# Side-chain swaps in a minibinder against the SurA PpiC domain

The starting design is a 92-residue helical minibinder that sits against the PpiC domain of the chaperone SurA from Albidiferax ferrireducens, mainly through its first and fourth helices.

Target sequence: VQQINLAQVLVSVPDTATPVQVTALQARAQRALARARAGEDFVTLVREFSDASDKASLANGGELGLRTADRYPPLFLEATHNLAVGEISALVRSGAGFHILKVLE

Starting binder sequence: SEKRELAAELLKTVVPFILAGPDNEKTRRRLIKMLRKVYRKSKNPKIRKMVRDVLRALKELEKAPPSEKSALFDKIGMMAANLVDEMLKDAQ

The predicted pose of the binder on its target:
Amino acid sequence: VQQINLAQVLVSVPDTATPVQVTALQARAQRALARARAGEDFVTLVREFSDASDKASLANGGELGLRTADRYPPLFLEATHNLAVGEISALVRSGAGFHILKVLE
Amino acid sequence: SEKRELAAELLKTVVPFILAGPDNEKTRRRLIKMLRKVYRKSKNPKIRKMVRDVLRALKELEKAPPSEKSALFDKIGMMAANLVDEMLKDAQ
């Protein structure tokens, strides 16, 4: 069974965020996306932008873990299924916020 | 209303500022100019304080070492968004 590993930058959008706050958070996420696509080191971007960059996330560079495809959210698969290793997804919106995904393996 | 219009004008400077990043002087100068206009036109003490706080943070950004610029920039973006929200609430 093939396994996939992805890394993410998550810009959190709280449930209480106003439309103006969502606009600002989306703009911040778009800036991070542009830097990722320009080739900036992804671990650096996780450290700088990711709201999932707690102690465990920093240790693993934002990695979500090697797992079979059925264990990833469908949105992440849709965003990454046509990407090669090292490529960066479009911005993904979920209930948690805005995700930037990198295919690691 | 005049208050709602002012909030919309500020928002139009905030979004390009956030998108341009910490090193774009043009978008920063436009934001500073708009913030000064908001300060002059608003009678709300909370909004006036929030404007001063953003202006102070923008001056700090200009002087910040490279290692601190990204975090300070992100903080300023959210402070500016919160200011627009407060202005919209004030316009109700």

All structures here are computed, and every verdict on binding is a prediction from the modelled interface, not a measurement.

On binder helix 1, I18 rests on target A24 and A27 and makes a backbone hydrogen bond to target R31, while L19 leans on target A27. Helix 4 spans the site. At one end, binder S70 hydrogen-bonds to target E48, binder F73 lies against target R31, and binder D74 forms salt bridges with target R28 and R31. In the middle, binder M78 covers target Q21 and L25, and binder A81 and N82 also meet that glutamine. At the far end, binder V84 and D85 touch target V20, and the aspartate hydrogen-bonds to target T18.

Each mutant is built on the best design so far, called the parent, and compared with it. Swaps always refer to binder positions.

## A81H

Binder A81, on helix 4, sets its methyl group against target Q21, and the swap puts an imidazole ring there. Versus the parent, A81H is predicted to bind far worse.

The mutant has no reliable placement on the target, so there are no new contacts to read. A likely reason is that the helices approach too closely here to admit a ring. Alanine stays.

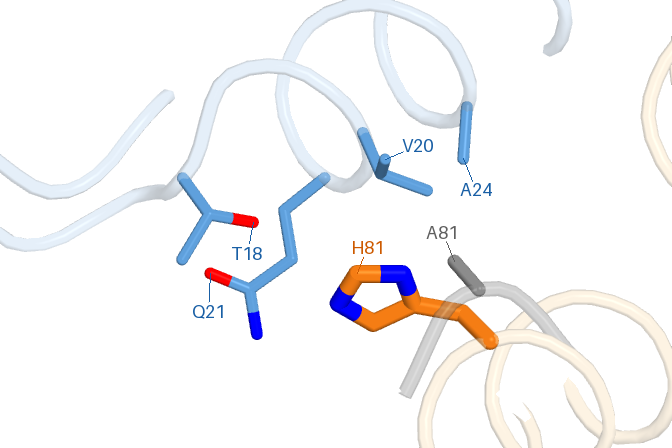
A81H beside target T18, V20, Q21 and A24, with the old side chain in gray, the new one in orange and target residues in blue. The close-ups each come from a single predicted structure, whose polar contacts are dashed; some don't hold up in repeat predictions, and the text doesn't count them.

## G21K

G21 lies in a binder loop and only grazes target R31. Lysine adds a long, positively charged side chain. Modelled against the target, G21K shows essentially no change in affinity.

The lysine finds no lasting partner on the target. It probably points into solvent, where its charge matters little, and the swap is not kept.

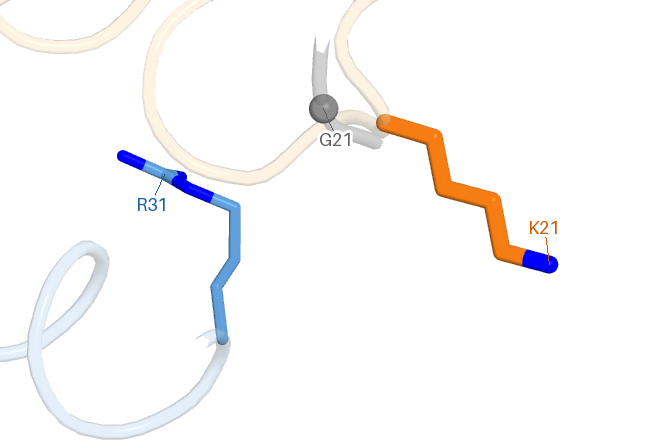
G21K in the binder loop, shown with target R31.

## A81L

Binder A81, in contact with target Q21, now becomes leucine, which is also nonpolar but branched and larger. In this model, A81L appears to leave the binder far worse at binding the target.

No trustworthy bound arrangement emerges. Since a greasy side chain fares like the more polar histidine, size looks like the shared problem. The parent keeps A81.

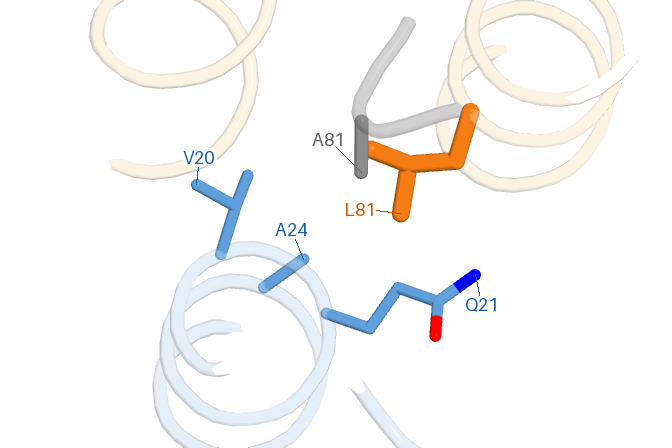
A81L with target V20, Q21 and A24.

## S70D

Binder S70, on helix 4, touches target E48 and hydrogen-bonds to it. The swap replaces its hydroxyl with a carboxylate. With S70D, the predicted complex stays about as strong as before.

The aspartate leaves target E48, as expected of like charges, and forms a salt bridge with target R35. Binder I18 gains contact with target T23 but loses its backbone hydrogen bond to target R31. The gains and losses seem to cancel, and serine stays.

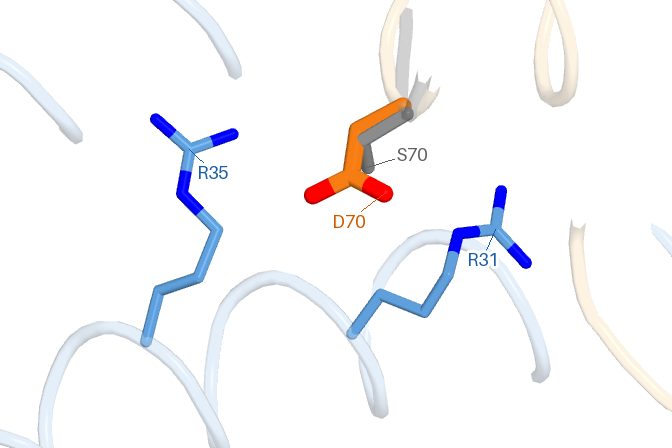
S70D with target R31 and R35, the old binder laid onto the new pose.

## K89A

Binder K89 sits near the end of helix 4 and has no persistent contact with the target. Alanine removes its charge and most of its length. Compared with the parent, K89A is predicted to bind better.

A89 makes no lasting contact either. Elsewhere, binder I18 picks up target T23 and gives up its backbone hydrogen bond to target R31, but the same shift accompanies S70D without benefit. The contacts do not explain the gain, though alanine's preference for helices may contribute. K89A is carried forward.

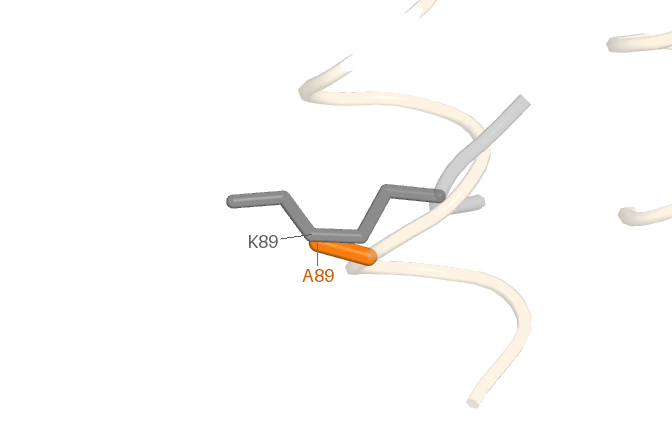
K89A, with no target residue close enough to be drawn.

## M78P

Binder M78 lies across target Q21 and L25 from the middle of helix 4, and the swap makes it proline. For M78P, the computed result is a large loss in affinity.

The model cannot dock this mutant with confidence. Proline lacks both the backbone NH that a helix needs and the reach of methionine, so it probably distorts helix 4 while removing a nonpolar contact. Methionine is retained.

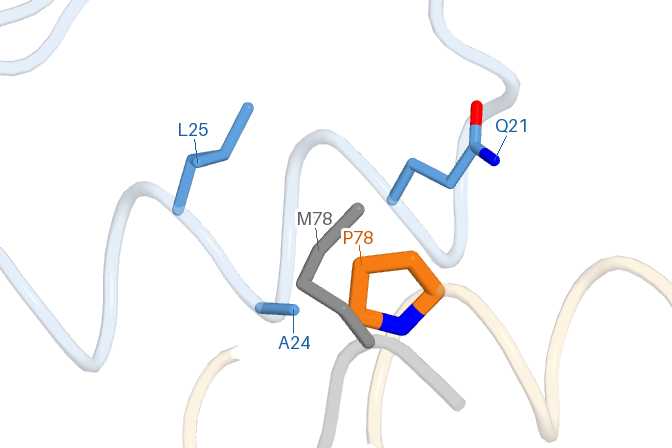
M78P with target Q21, A24 and L25.

## D85N

Binder D85, late in helix 4, rests against target T18 and hydrogen-bonds to it. Asparagine has nearly the same shape without the charge. In the model, D85N appears to make the binder better at holding the target.

N85 keeps both the contact and the hydrogen bond with target T18, so the contacts alone do not account for the difference. One possibility is that a neutral amide costs less to withdraw from water than a carboxylate does. The parent becomes D85N/K89A.

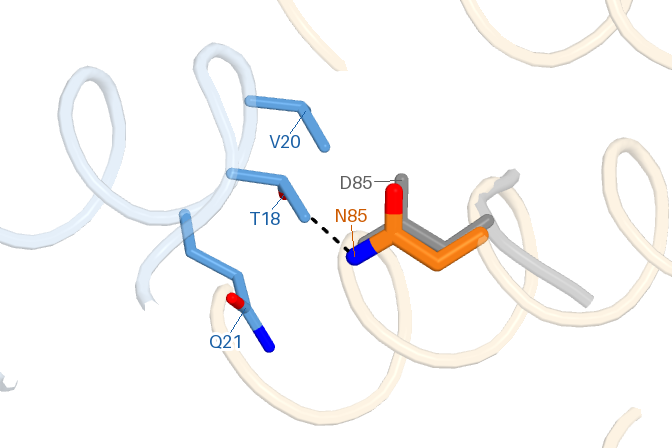
D85N with target T18, V20 and Q21.

## A81K

In this parent, binder A81 touches target V20 as well as Q21. Lysine brings a flexible chain with a charged tip. Owing to A81K, the complex is predicted to weaken sharply.

The mutant settles into no convincing position on the target. Histidine, leucine and lysine differ widely in chemistry and all are much larger than alanine, which supports the inference that space is the limit. The swap is dropped.

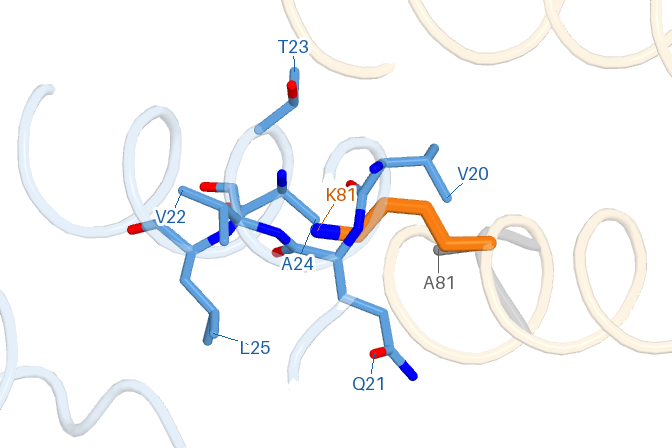
A81K laid onto the earlier design's pose, with target V20, Q21, V22, T23, A24 and L25.

## L19E

Binder L19, on helix 1, now only brushes target T23 and A27. The swap exchanges this hydrophobic side chain for an acidic one. Versus the parent, L19E is predicted to bind far better.

E19 lies against target A27 and Q30. Its neighbor I18 gains contact with target A27 and R28 and recovers the backbone hydrogen bond to target R31. Meanwhile binder L11 eases off target V20, and binder A81 off target V20 and Q21.

Glutamate plausibly suits this partly polar edge, with its methylenes against the alanine and its charge near an arginine-rich surface, although it forms no modelled salt bridge. The reseating of I18 may supply part of the gain. The parent becomes L19E/D85N/K89A.

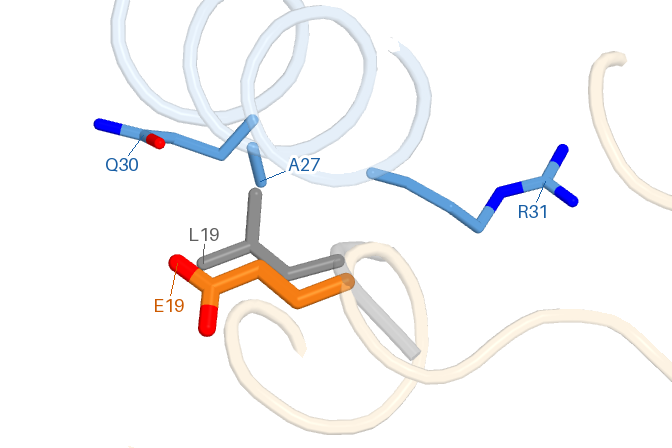
L19E with target A27, Q30 and R31, the old binder laid onto the new pose.

## I18Y

Binder I18 nestles against target A24, A27 and R28, with a backbone hydrogen bond to target R31. Tyrosine puts a large aromatic ring in its place. Modelled against the target, I18Y shows a loss in affinity.

Y18 keeps the same partners and the hydrogen bond, so no missing contact explains the result. The flat ring may fit the surface over these alanines less snugly than a compact, branched side chain. Isoleucine stays.

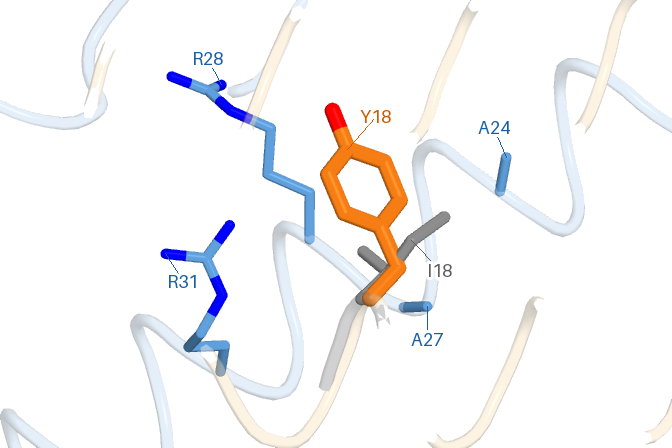
I18Y with target A24, A27, R28 and R31.

## L11E

Binder L11, on helix 1, makes only glancing contact with target V20 and T23, and here it becomes glutamate. In this model, L11E appears to leave the binder much worse at binding.

E11 presses on target V20, and binder A81 returns to target V20 and Q21. Binder I18 shifts to target T23, losing target A27 and R28 and the hydrogen bond to target R31. A carboxylate against valine has no charge partner, and it seems to undo the seating that came with L19E. Leucine may also help support the binder's own fold, and it remains in the parent.

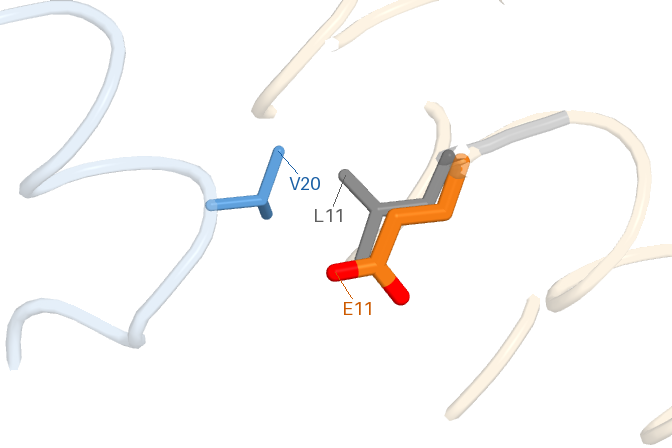
L11E with target V20, the old binder superposed on the new pose.

## S70Y

Binder S70 still touches and hydrogen-bonds to target E48. Tyrosine also has a hydroxyl, but holds it at the far end of a ring. Owing to S70Y, the modelled complex weakens greatly.

Y70 lies on target R31 and no longer meets target E48. Binder I18 trades target A27 and R28 for T23, binder E19 loses target A27, and binder L11 and A81 move onto target V20. Aspartate also abandons target E48 with little effect, so the likelier cause is bulk that pushes the binder out of position. The swap is not kept.

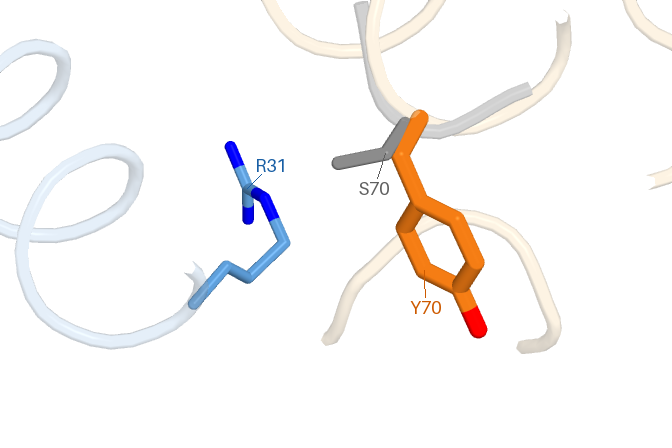
S70Y with target R31, the old binder laid onto the new pose.

## I18P

Proline replaces binder I18, the helix 1 residue that contacts target A24, A27 and R28 and has a backbone hydrogen bond to target R31. Against the parent, I18P is expected to bind far worse.

No dependable complex is obtained. Proline probably disturbs the local backbone and covers less of the target helix. Together with the tyrosine mutant, this suggests that the position is sensitive to shape. The parent is unchanged.

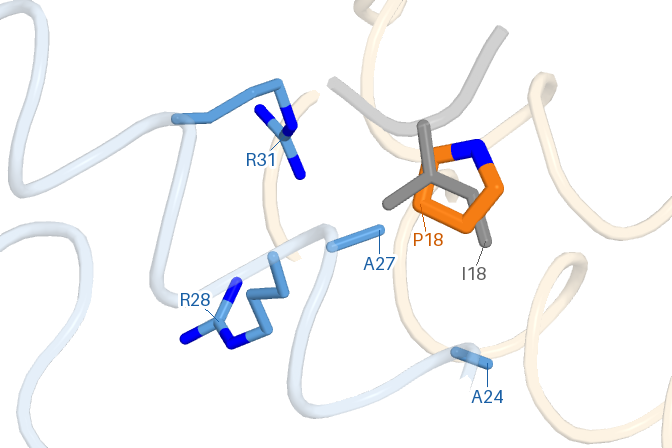
I18P with target A24, A27, R28 and R31.

## F73L

Binder F73, on helix 4, lies against target R31. Leucine keeps the position hydrophobic but is smaller and not aromatic. For F73L, the computed affinity is about the same.

L73 only skims target R31. Close contact between the ring and the arginine therefore seems to add little, at least when another nonpolar residue fills the position. With no clear gain, phenylalanine stays.

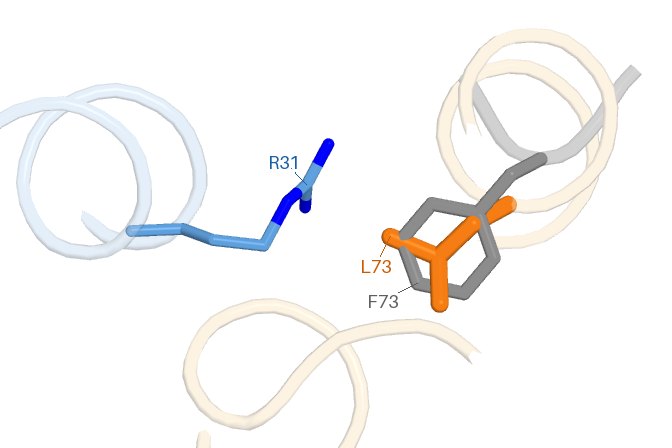
F73L with target R31.

## E19W

Binder E19 meets target A27 and Q30, and the swap replaces its acidic group with a broad indole ring. In the model, E19W appears to make the binder worse at engaging the target.

W19 spreads over target T23, Q26, A27 and Q30. However, binder I18 slips from target A27 and R28 to T23, and binder V84 loses target V20 as binder L11 and A81 gain it. The wider footprint probably fails to repay the displacement of I18 and the loss of charge. Glutamate is retained.

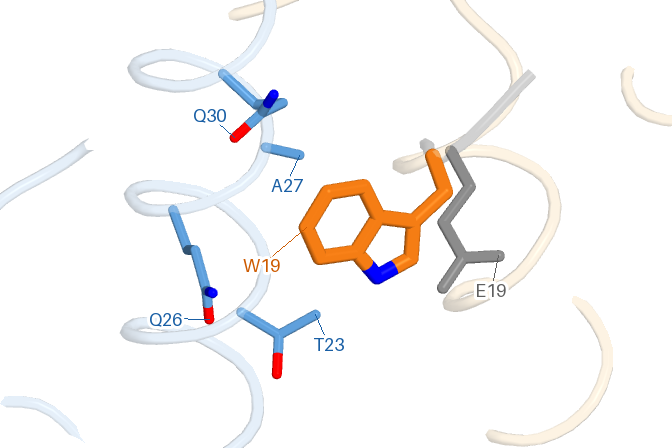
E19W with target T23, Q26, A27 and Q30, the old binder superposed on the new pose.

## P22Y

Binder P22, in the loop after helix 1, makes faint contact with target R31. Tyrosine frees the backbone and adds an aromatic ring. With P22Y, the predicted complex holds about as well as before.

Y22 forms no consistent contact with the target. As with G21K, the loop appears to lie outside the working interface, and the swap is not carried forward.

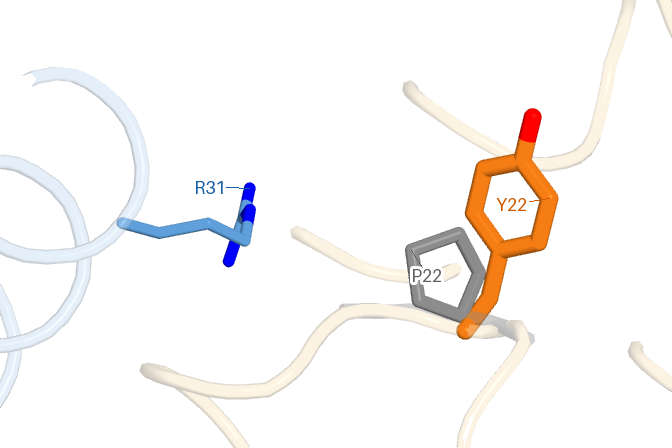
P22Y in the binder loop, shown with target R31.

## L19E/D85N/K89A

The best design overall is L19E/D85N/K89A. It is predicted to bind far better than the starting design, and its interface is modelled with confidence.

Final binder sequence: SEKRELAAELLKTVVPFIEAGPDNEKTRRRLIKMLRKVYRKSKNPKIRKMVRDVLRALKELEKAPPSEKSALFDKIGMMAANLVNEMLADAQ

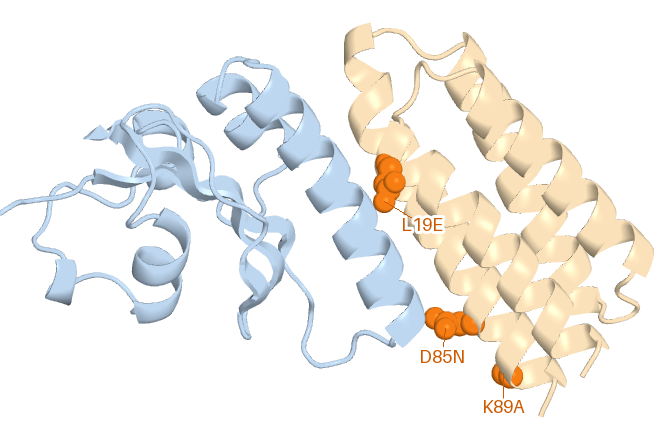
The whole final complex, with the target in pale blue, the binder in pale orange and the side chains that differ from the start as orange spheres.

The predictions favor a binder that follows the target helix from V20 to R31, with hydrogen bonds to target T18 and E48 on either side. On binder helix 1, they favor a compact, branched hydrophobe at position 18, seated on target A24, A27 and R28 with a backbone hydrogen bond to target R31. Beside it, glutamate is preferred at position 19, against target A27 and Q30, while leucine is preferred to glutamate at position 11.

On binder helix 4, they favor a small polar residue at 70, alanine at 81 and a neutral amide at 85, facing target T18. Alanine at 89 helps without lasting contact, and either phenylalanine or leucine serves at 73. Binder M78 supplies nonpolar contact with target Q21 and L25, though it is compared only with proline. Binder D74 pairs with target R28 and R31, binder N82 hydrogen-bonds to target Q21, and binder V84 covers target V20. These last three are never swapped, so their value is inferred from the structure alone.

The predictions disfavor larger side chains at binder position 81, bulky aromatics at 18, 19 and 70, a negative charge at 11, and proline in the contacting helices. The swaps at loop positions 21 and 22 make little difference. Overall, the model favors side chains that let both helices stay seated over those that merely touch more of the target.